Side-chain changes in a nanobody against a DUF2007 protein

The target is the DUF2007 domain-containing protein of Pelagibacterium.

Target sequence: MTDYETILYVERESVARLMVTALRAHGFTPREIADGGLPGIGTGLTGKGLAIAVPTHEARDAQPLAEALLKDMIAR

Starting nanobody (VHH), numbered sequentially along the chain: EVQLVESGGGLVQPGRSLTLSCAASGFTFSTSQMGWYRQAPGKQRELVAAIYGDFIRYADSVKGRFTISRDNAKNSIYLQMNSLRPEDTALYYCAALDLSEMGQYWGQGTQVTVSS

Modelled complex:
């Protein structure tokens, strides 16, 4: 059983999918981003955005990379 | 137009070294994630090495033998391959993930053949 740990949140699905692609390209195994929201649940109440998660044993190395990637994805 | 042009492949004997180069253009190089991948006949393409700023990661099979490096002034990455083995024989691809335009790009590949 693989235990996953959330290493950051992103607000947009396109950013989340690019983040997963970038982490995989760097040799990590992030959890797949699920399609859409749950039926009947409003999107405004979650507030945190989409969770980016990796196996717990990857989190220490993946987190600083993910933070640096997010900065470049949003700043540009 | 994005271009990734690999060079430096060839036929070498086991135990020898090669340096691969990849020259990039048409995207923002300095903020891109770059990497080397390889594909042997009948196998899936696999990561060899990735670099993004100071973050470098290698496949376990090449750690200690291969070194990836990046030269932003030349818009290039390199792969120094030492102590080559027959199992390193593959088509080696340069790849880029352009974070600013959300594009993923591949070169055409350069062949490395390690044979006695």
């Amino acid at each position: 059983m693989t235990d996953y740990e959330t290493i950051l949140y992103v607000e947009r699905e396109s950013v989340a999918r690019l983040m997963v692609t970038a982490l995989r390209a760097h040799g990590f195994t992030p959890r797949e981003i699920a399609d859409g929201g749950l039926p009947g649940i409003g999107t405004g109440l979650t507030g945190k955005g989409l969770a980016i998660a990796v196996p717990t044993h990857e989190a220490r190395d993946a987190q600083p990379l993910a933070e640096a990637l997010l900065k470049d994805m949003i700043a540009r | 137009e994005v271009q990734l042009v690999e060079s430096g492949g060839g036929l070498v004997q086991p135990g020898r070294s090669l340096t691969l180069s990849c020259a990039a253009s048409g995207f923002t190089f300095s903020t891109s994630q770059m990497g080397w991948y390889r594909q042997a006949p009948g196998k899936q393409r696999e990561l060899v090495a990735a670099i993004y700023g100071d973050f470098i990661r290698y496949a376990d099979s090449v750690k200690g033998r291969f070194t990836i490096s990046r030269d932003n002034a030349k818009n290039s990455i390199y792969l120094q391959m030492n102590s080559l083995r027959p199992e390193d024989t593959a088509l080696y691809y340069c790849a880029a993930l352009d974070l600013s335009e959300m594009g993923q790009y591949w070169g055409q590949g350069t062949q490395v053949t390690v044979s006695s």

Every structure and outcome here is a computed prediction, not an experimental measurement.

1. The first design makes the change L97→I in the binder's CDR3, where leucine rests against the target's helical residues L18, T21 and A22. Predicted binding after the change is stronger than at the start, and this design becomes the incumbent. Isoleucine meets the same three residues, so its branching nearer the backbone may simply fit them better. Elsewhere, binder Y37 and L99 gain packing against target A25 and D72, respectively, while binder Q33 and R57 lose theirs against target A22 and G27.

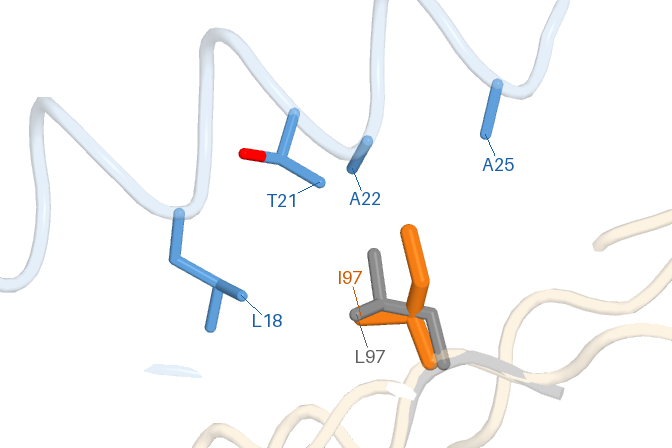
L97→I, with the old side chain in gray, the new one in orange, and target L18, T21, A22 and A25 in blue. Each close-up shows one of several predicted models, with close polar atoms joined by dashes; the discussion ignores those that don't recur across predictions.

2. M102→F replaces a CDR3 methionine that lies against target S14, V15 and L18. With phenylalanine in place, the nanobody is expected to bind better, and the change is carried forward. The ring keeps those contacts and also reaches target M73. A broad, rigid side chain probably covers this largely nonpolar patch more fully than flexible methionine does.

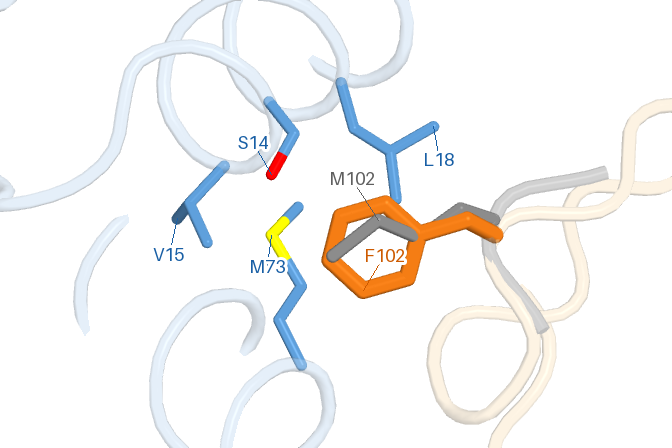
M102→F beside target S14, V15, L18 and M73.

3. This design combines Y52→R in CDR2 with S100→D in CDR3. The tyrosine lies across target L65, A68 and L69 and hydrogen-bonds to D72 and the backbone of A68, while the serine only grazes D72. Together the changes yield a far looser predicted binder, and neither is kept. No reliable bound arrangement emerges. Losing the tyrosine's contacts is a plausible cause, but this design cannot separate the two changes.

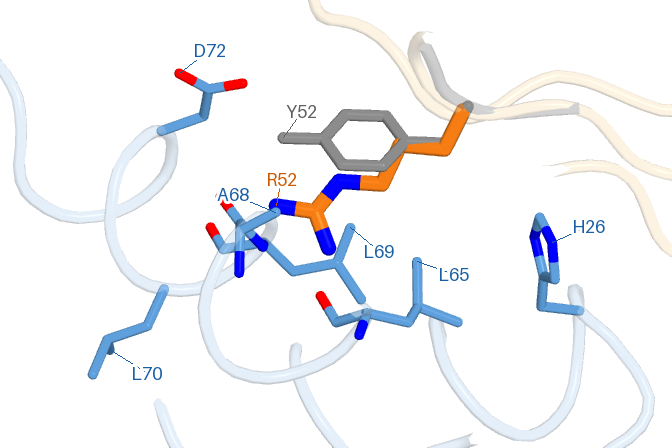
Y52→R laid onto the earlier design's pose, with target H26, L65, A68, L69, L70 and D72.

4. Y52→D alone replaces the tyrosine that spans target L65, A68, L69 and D72. The outcome is a severe destabilization of the modelled complex, so the incumbent stands. The variant cannot be placed on the target with confidence. Aspartate is probably too short and polar to cover the nonpolar helix face, and it would bring a negative charge near target D72.

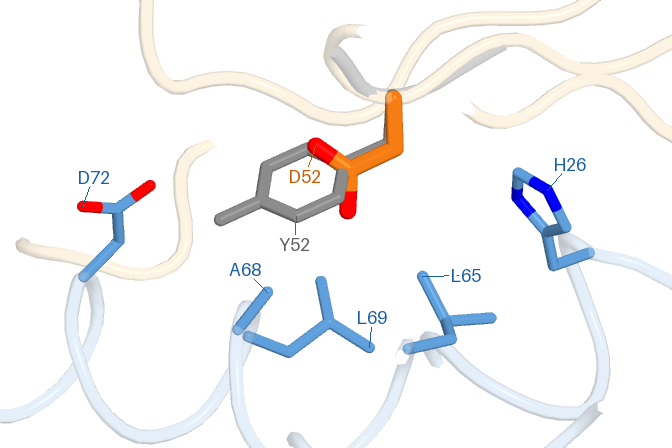
Y52→D laid onto the earlier design's pose, with target H26, L65, A68, L69 and D72.

5. I97→Q puts an amide where the binder's isoleucine meets target L18, T21 and A22. The result for predicted binding is a large loss relative to the incumbent, and isoleucine stays. There is no dependable pose from which to read new contacts. Burying a polar group against this mostly hydrocarbon surface would likely cost hydrogen bonds to water with little in return.

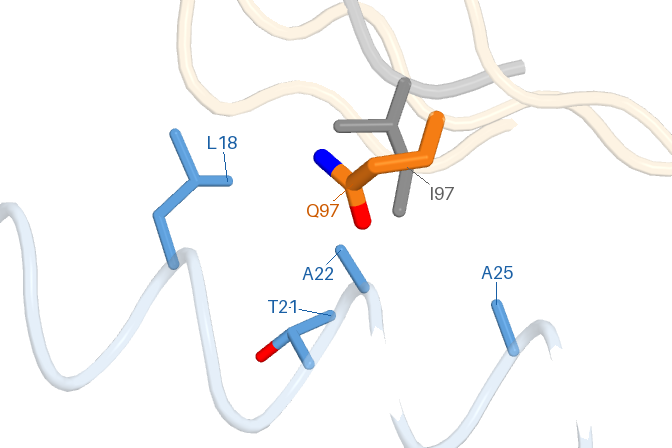
I97→Q beside target L18, T21, A22 and A25.

6. Here S100→R is examined, at a CDR3 serine in marginal contact with target D72. Computed binding is enhanced, and this design becomes the incumbent. Arginine also only brushes D72, so direct contacts do not explain the gain. Attraction between its positive charge and the target's carboxylate, which needs no close packing, is a reasonable inference.

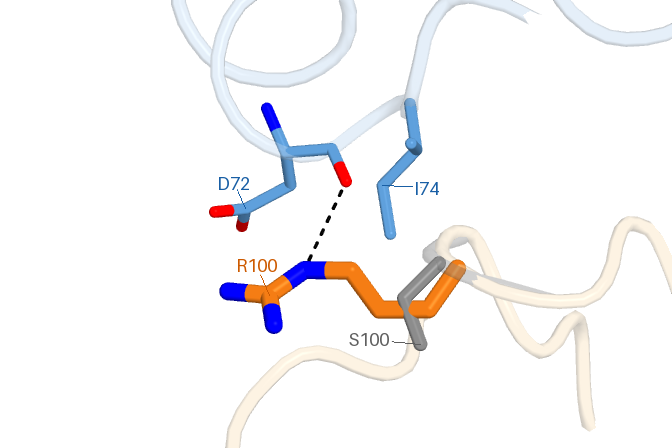
S100→R beside target D72 and I74.

7. I97→L restores the starting residue where the binder's isoleucine touches target L18, T21 and A22. Predicted binding afterward is weaker, and isoleucine is retained. Leucine reaches the same residues, but binder F102 loses its contact with target M73. As in design 1, shape appears to matter between equally sized nonpolar side chains, perhaps through the way it seats the rest of CDR3.

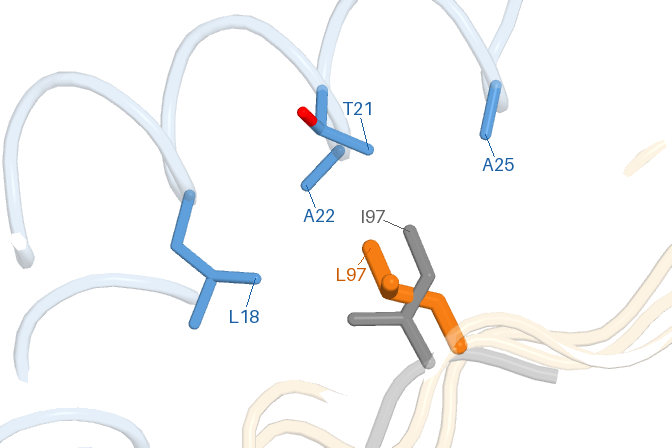
I97→L beside target L18, T21, A22 and A25.

8. Y52→N substitutes a neutral amide for the CDR2 tyrosine that covers target L65, A68 and L69 and bonds to D72. With asparagine in place, the nanobody is expected to bind far worse, and the change is dropped. No credible pose is found. Since asparagine is uncharged, the loss with aspartate probably reflects more than repulsion: both lack the ring's surface and reach.

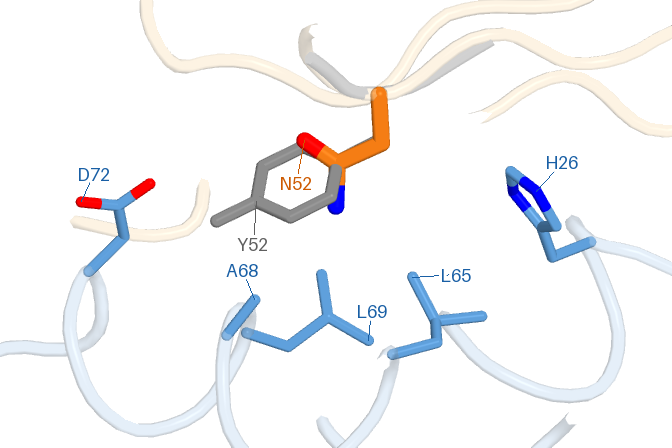
Y52→N laid onto the earlier design's pose, with target H26, L65, A68, L69 and D72.

9. E101→R reverses the charge of a CDR3 residue that has no persistent contact with the target. The change yields a binder predicted to be about equivalent to the incumbent, which stays. Arginine finds no lasting partner either. Comparison with design 6 suggests that positive charge helps only where it is suitably placed, even between adjacent positions.

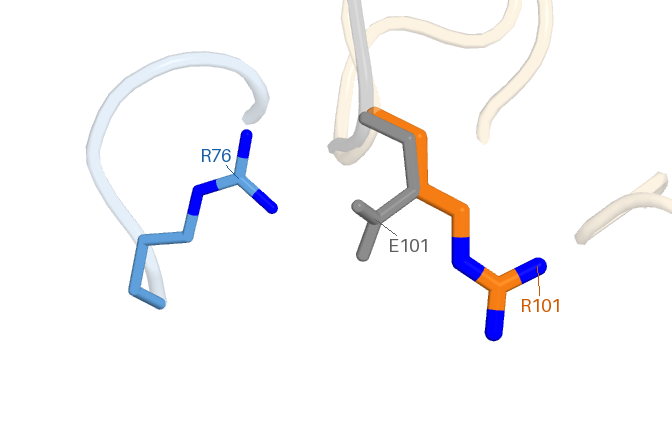
E101→R shown with target R76.

10. I51→V shortens a CDR2 side chain at a position that just skims target H26. The modelled complex is left about as stable as before, and the incumbent keeps isoleucine. Valine makes the same faint contact. The missing carbon presumably contributes little to the interface, and valine preserves the branched, nonpolar character of the position.

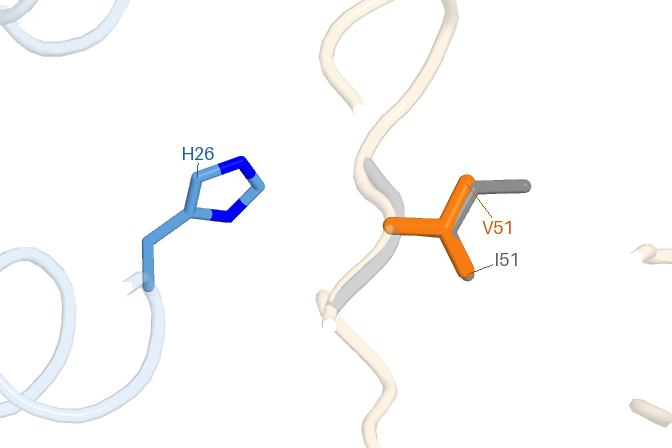
I51→V beside target H26.

11. I56→A trims another CDR2 isoleucine in glancing contact with target H26. The result is a loss of predicted binding relative to the incumbent, and the change is not kept. Alanine still grazes H26, but its neighbors rearrange: binder F55 loses its backbone hydrogen bond to that histidine, binder R57 gains a bond to the histidine's backbone, and binder Q33 gains packing against it. Isoleucine may therefore act indirectly, supporting the shape of the loop.

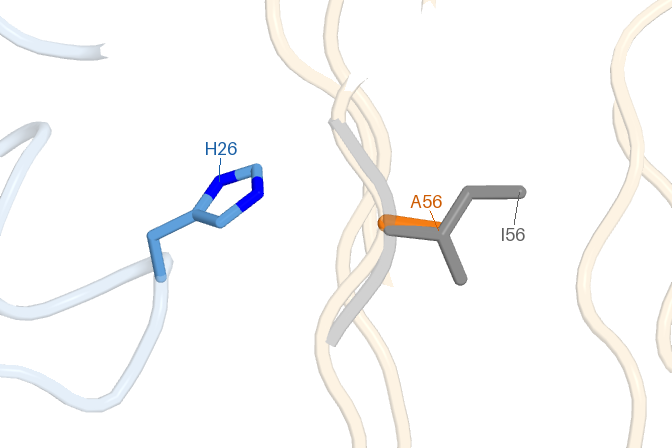
I56→A beside target H26.

12. Here Q104→S is examined, where a CDR3 glutamine leans on target T21. Computed binding is essentially unaffected, and the incumbent stands. The shorter serine scarcely reaches T21, which suggests that the glutamine's contact there is worth little.

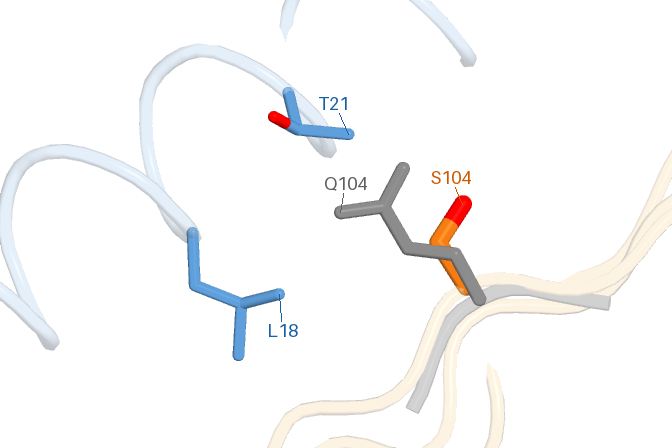
Q104→S beside target L18 and T21.

13. This design pairs L99→I with R100→S in CDR3. The leucine sits against target L69, D72 and M73, and the arginine lightly touches D72. Predicted binding after both changes is weaker, so neither is carried forward. Isoleucine keeps the leucine's partners, while serine grazes target R76. Binder T31 loses contact with target D72, and binder Y52 loses its hydrogen bond to the backbone of target A68. Undoing design 6 could account for the decline, but the isoleucine's share is unknown.

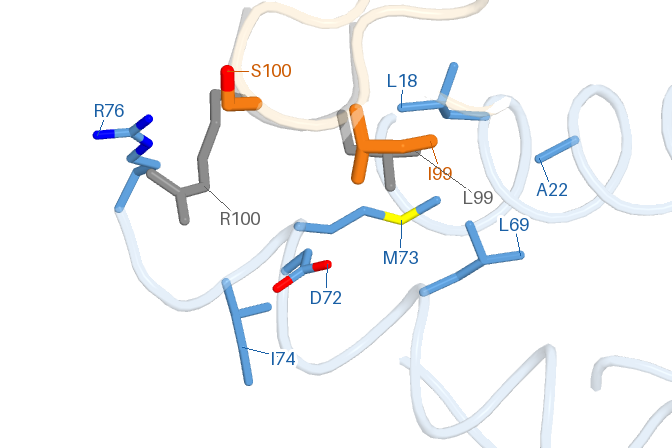
L99→I and R100→S beside target L18, A22, L69, D72, M73, I74 and R76.

14. R100→D reverses the charge of the binder residue at the edge of target D72. With aspartate in place, the nanobody is expected to bind far worse, and arginine stays. Yet aspartate lies against target R76 and forms a salt bridge with it, so the new contacts do not explain the loss. Repulsion from target D72 may outweigh that bridge, which would fit the order at this position: arginine, then serine, then aspartate.

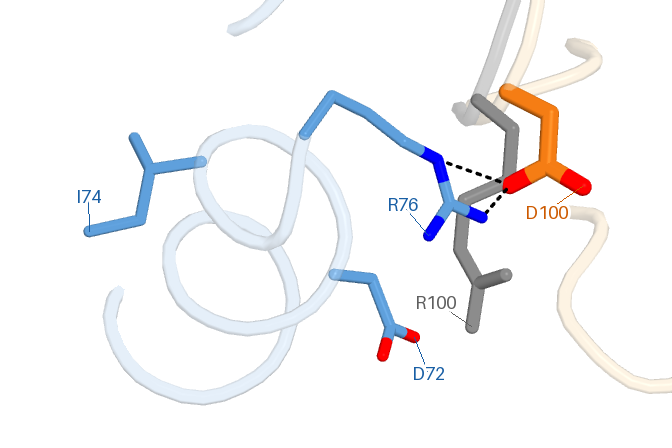
R100→D beside target D72, I74 and R76.

15. Q104→E exchanges the CDR3 glutamine resting on target T21 for an acid of similar size. This yields a binder with about the incumbent's predicted affinity, and glutamine remains. Glutamate, like serine, hardly touches T21. The position appears to tolerate both a smaller side chain and a negative charge.

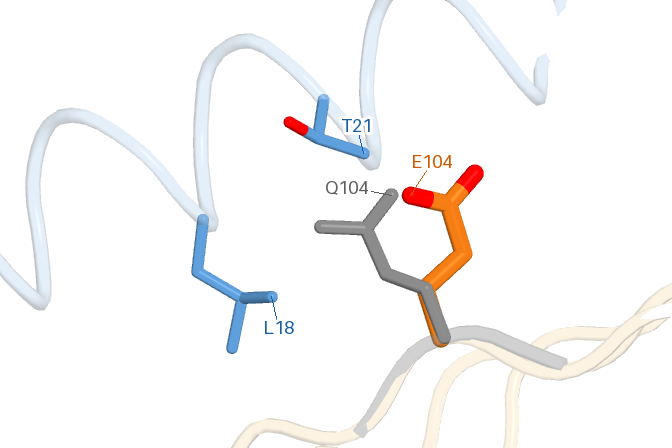
Q104→E beside target L18 and T21.

16. G53→Y and R57→F are made together in CDR2. The glycine has no regular target contact, while the arginine lies against target H26 and F28 and forms a salt bridge with D61. The pair stabilizes the modelled complex, and this design becomes the incumbent. Binder Y53 rests on target D72 and hydrogen-bonds to it, and binder F57 covers target H26 and G27. Binder L47 and F55 also gain packing against H26, and L47 meets target A25 as binder Y37 loses its packing and hydrogen bond there. The new contacts seem to outweigh those lost, including the salt bridge, though neither change can be credited alone.

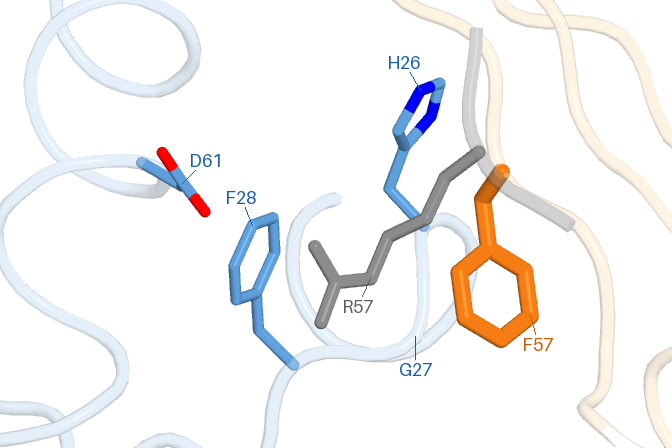
R57→F beside target H26, G27, F28 and D61.

17. Y52→R is now made alone, at the tyrosine that still covers target L65, A68 and L69 and bonds to D72 and the A68 backbone. The result is a large loss of predicted binding, and the incumbent stands. No trustworthy pose remains. Arginine could in principle pair with target D72, but length and a complementary charge apparently cannot replace the fit of the tyrosine ring.

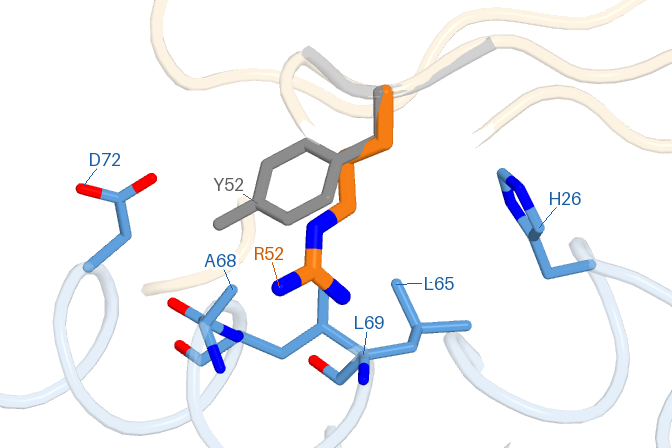
Y52→R laid onto the earlier design's pose, with target H26, L65, A68, L69 and D72.

18. Here L99→F is examined, at a CDR3 leucine nestled among target L18, L69, D72 and M73. Computed binding is diminished, and leucine is retained. Phenylalanine keeps these contacts and adds target A22, but binder R100 loses the salt bridge that it makes with target D72 in the incumbent. The larger ring may crowd the site and displace its neighbor.

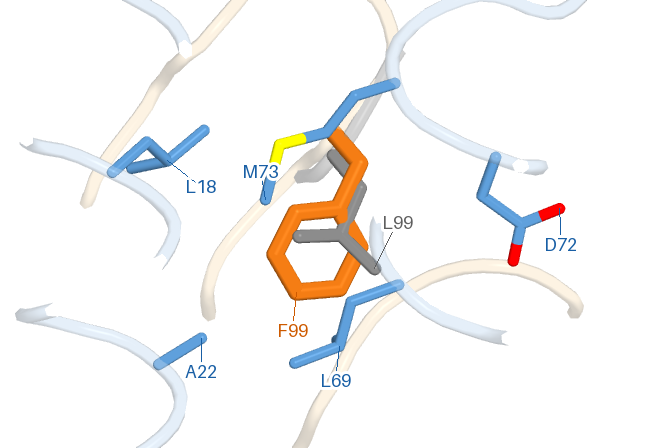
L99→F beside target L18, A22, L69, D72 and M73.

The best of the series is design 16, which carries G53→Y, R57→F, L97→I, S100→R and M102→F. It is predicted to bind far better than the starting nanobody, and its interface is modelled with confidence.

Final sequence: EVQLVESGGGLVQPGRSLTLSCAASGFTFSTSQMGWYRQAPGKQRELVAAIYYDFIFYADSVKGRFTISRDNAKNSIYLQMNSLRPEDTALYYCAAIDLREFGQYWGQGTQVTVSS

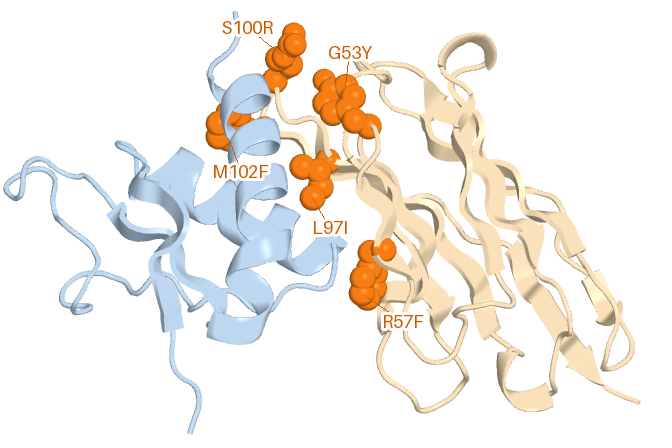
The whole final complex, with the target in pale blue, the binder in pale orange, and side chains that differ from the start as orange spheres.

Against this target, the predictions favor close nonpolar cover of the helical surface, with polar partners for target H26 and D72. In CDR2 they favor tyrosine at binder position 52, lying across target L65, A68 and L69 and bonding to D72. They also favor the pair Y53 and F57, and isoleucine over alanine at 56. Binder Q33 and F55 hydrogen-bond to target H26, although no design varies them.

In CDR3 the predictions favor isoleucine at 97 against target L18, T21 and A22, leucine at 99 among target L18, L69 and M73, arginine at 100 beside target D72, and phenylalanine at 102 reaching from target V15 to M73. Binder positions 51, 101 and 104 tolerate the changes tried.

The changes to avoid most, by these predictions, are arginine, aspartate or asparagine at binder position 52, glutamine at 97 and aspartate at 100. Extra bulk at 99 is also disfavored, since an added contact may not repay what it disturbs nearby.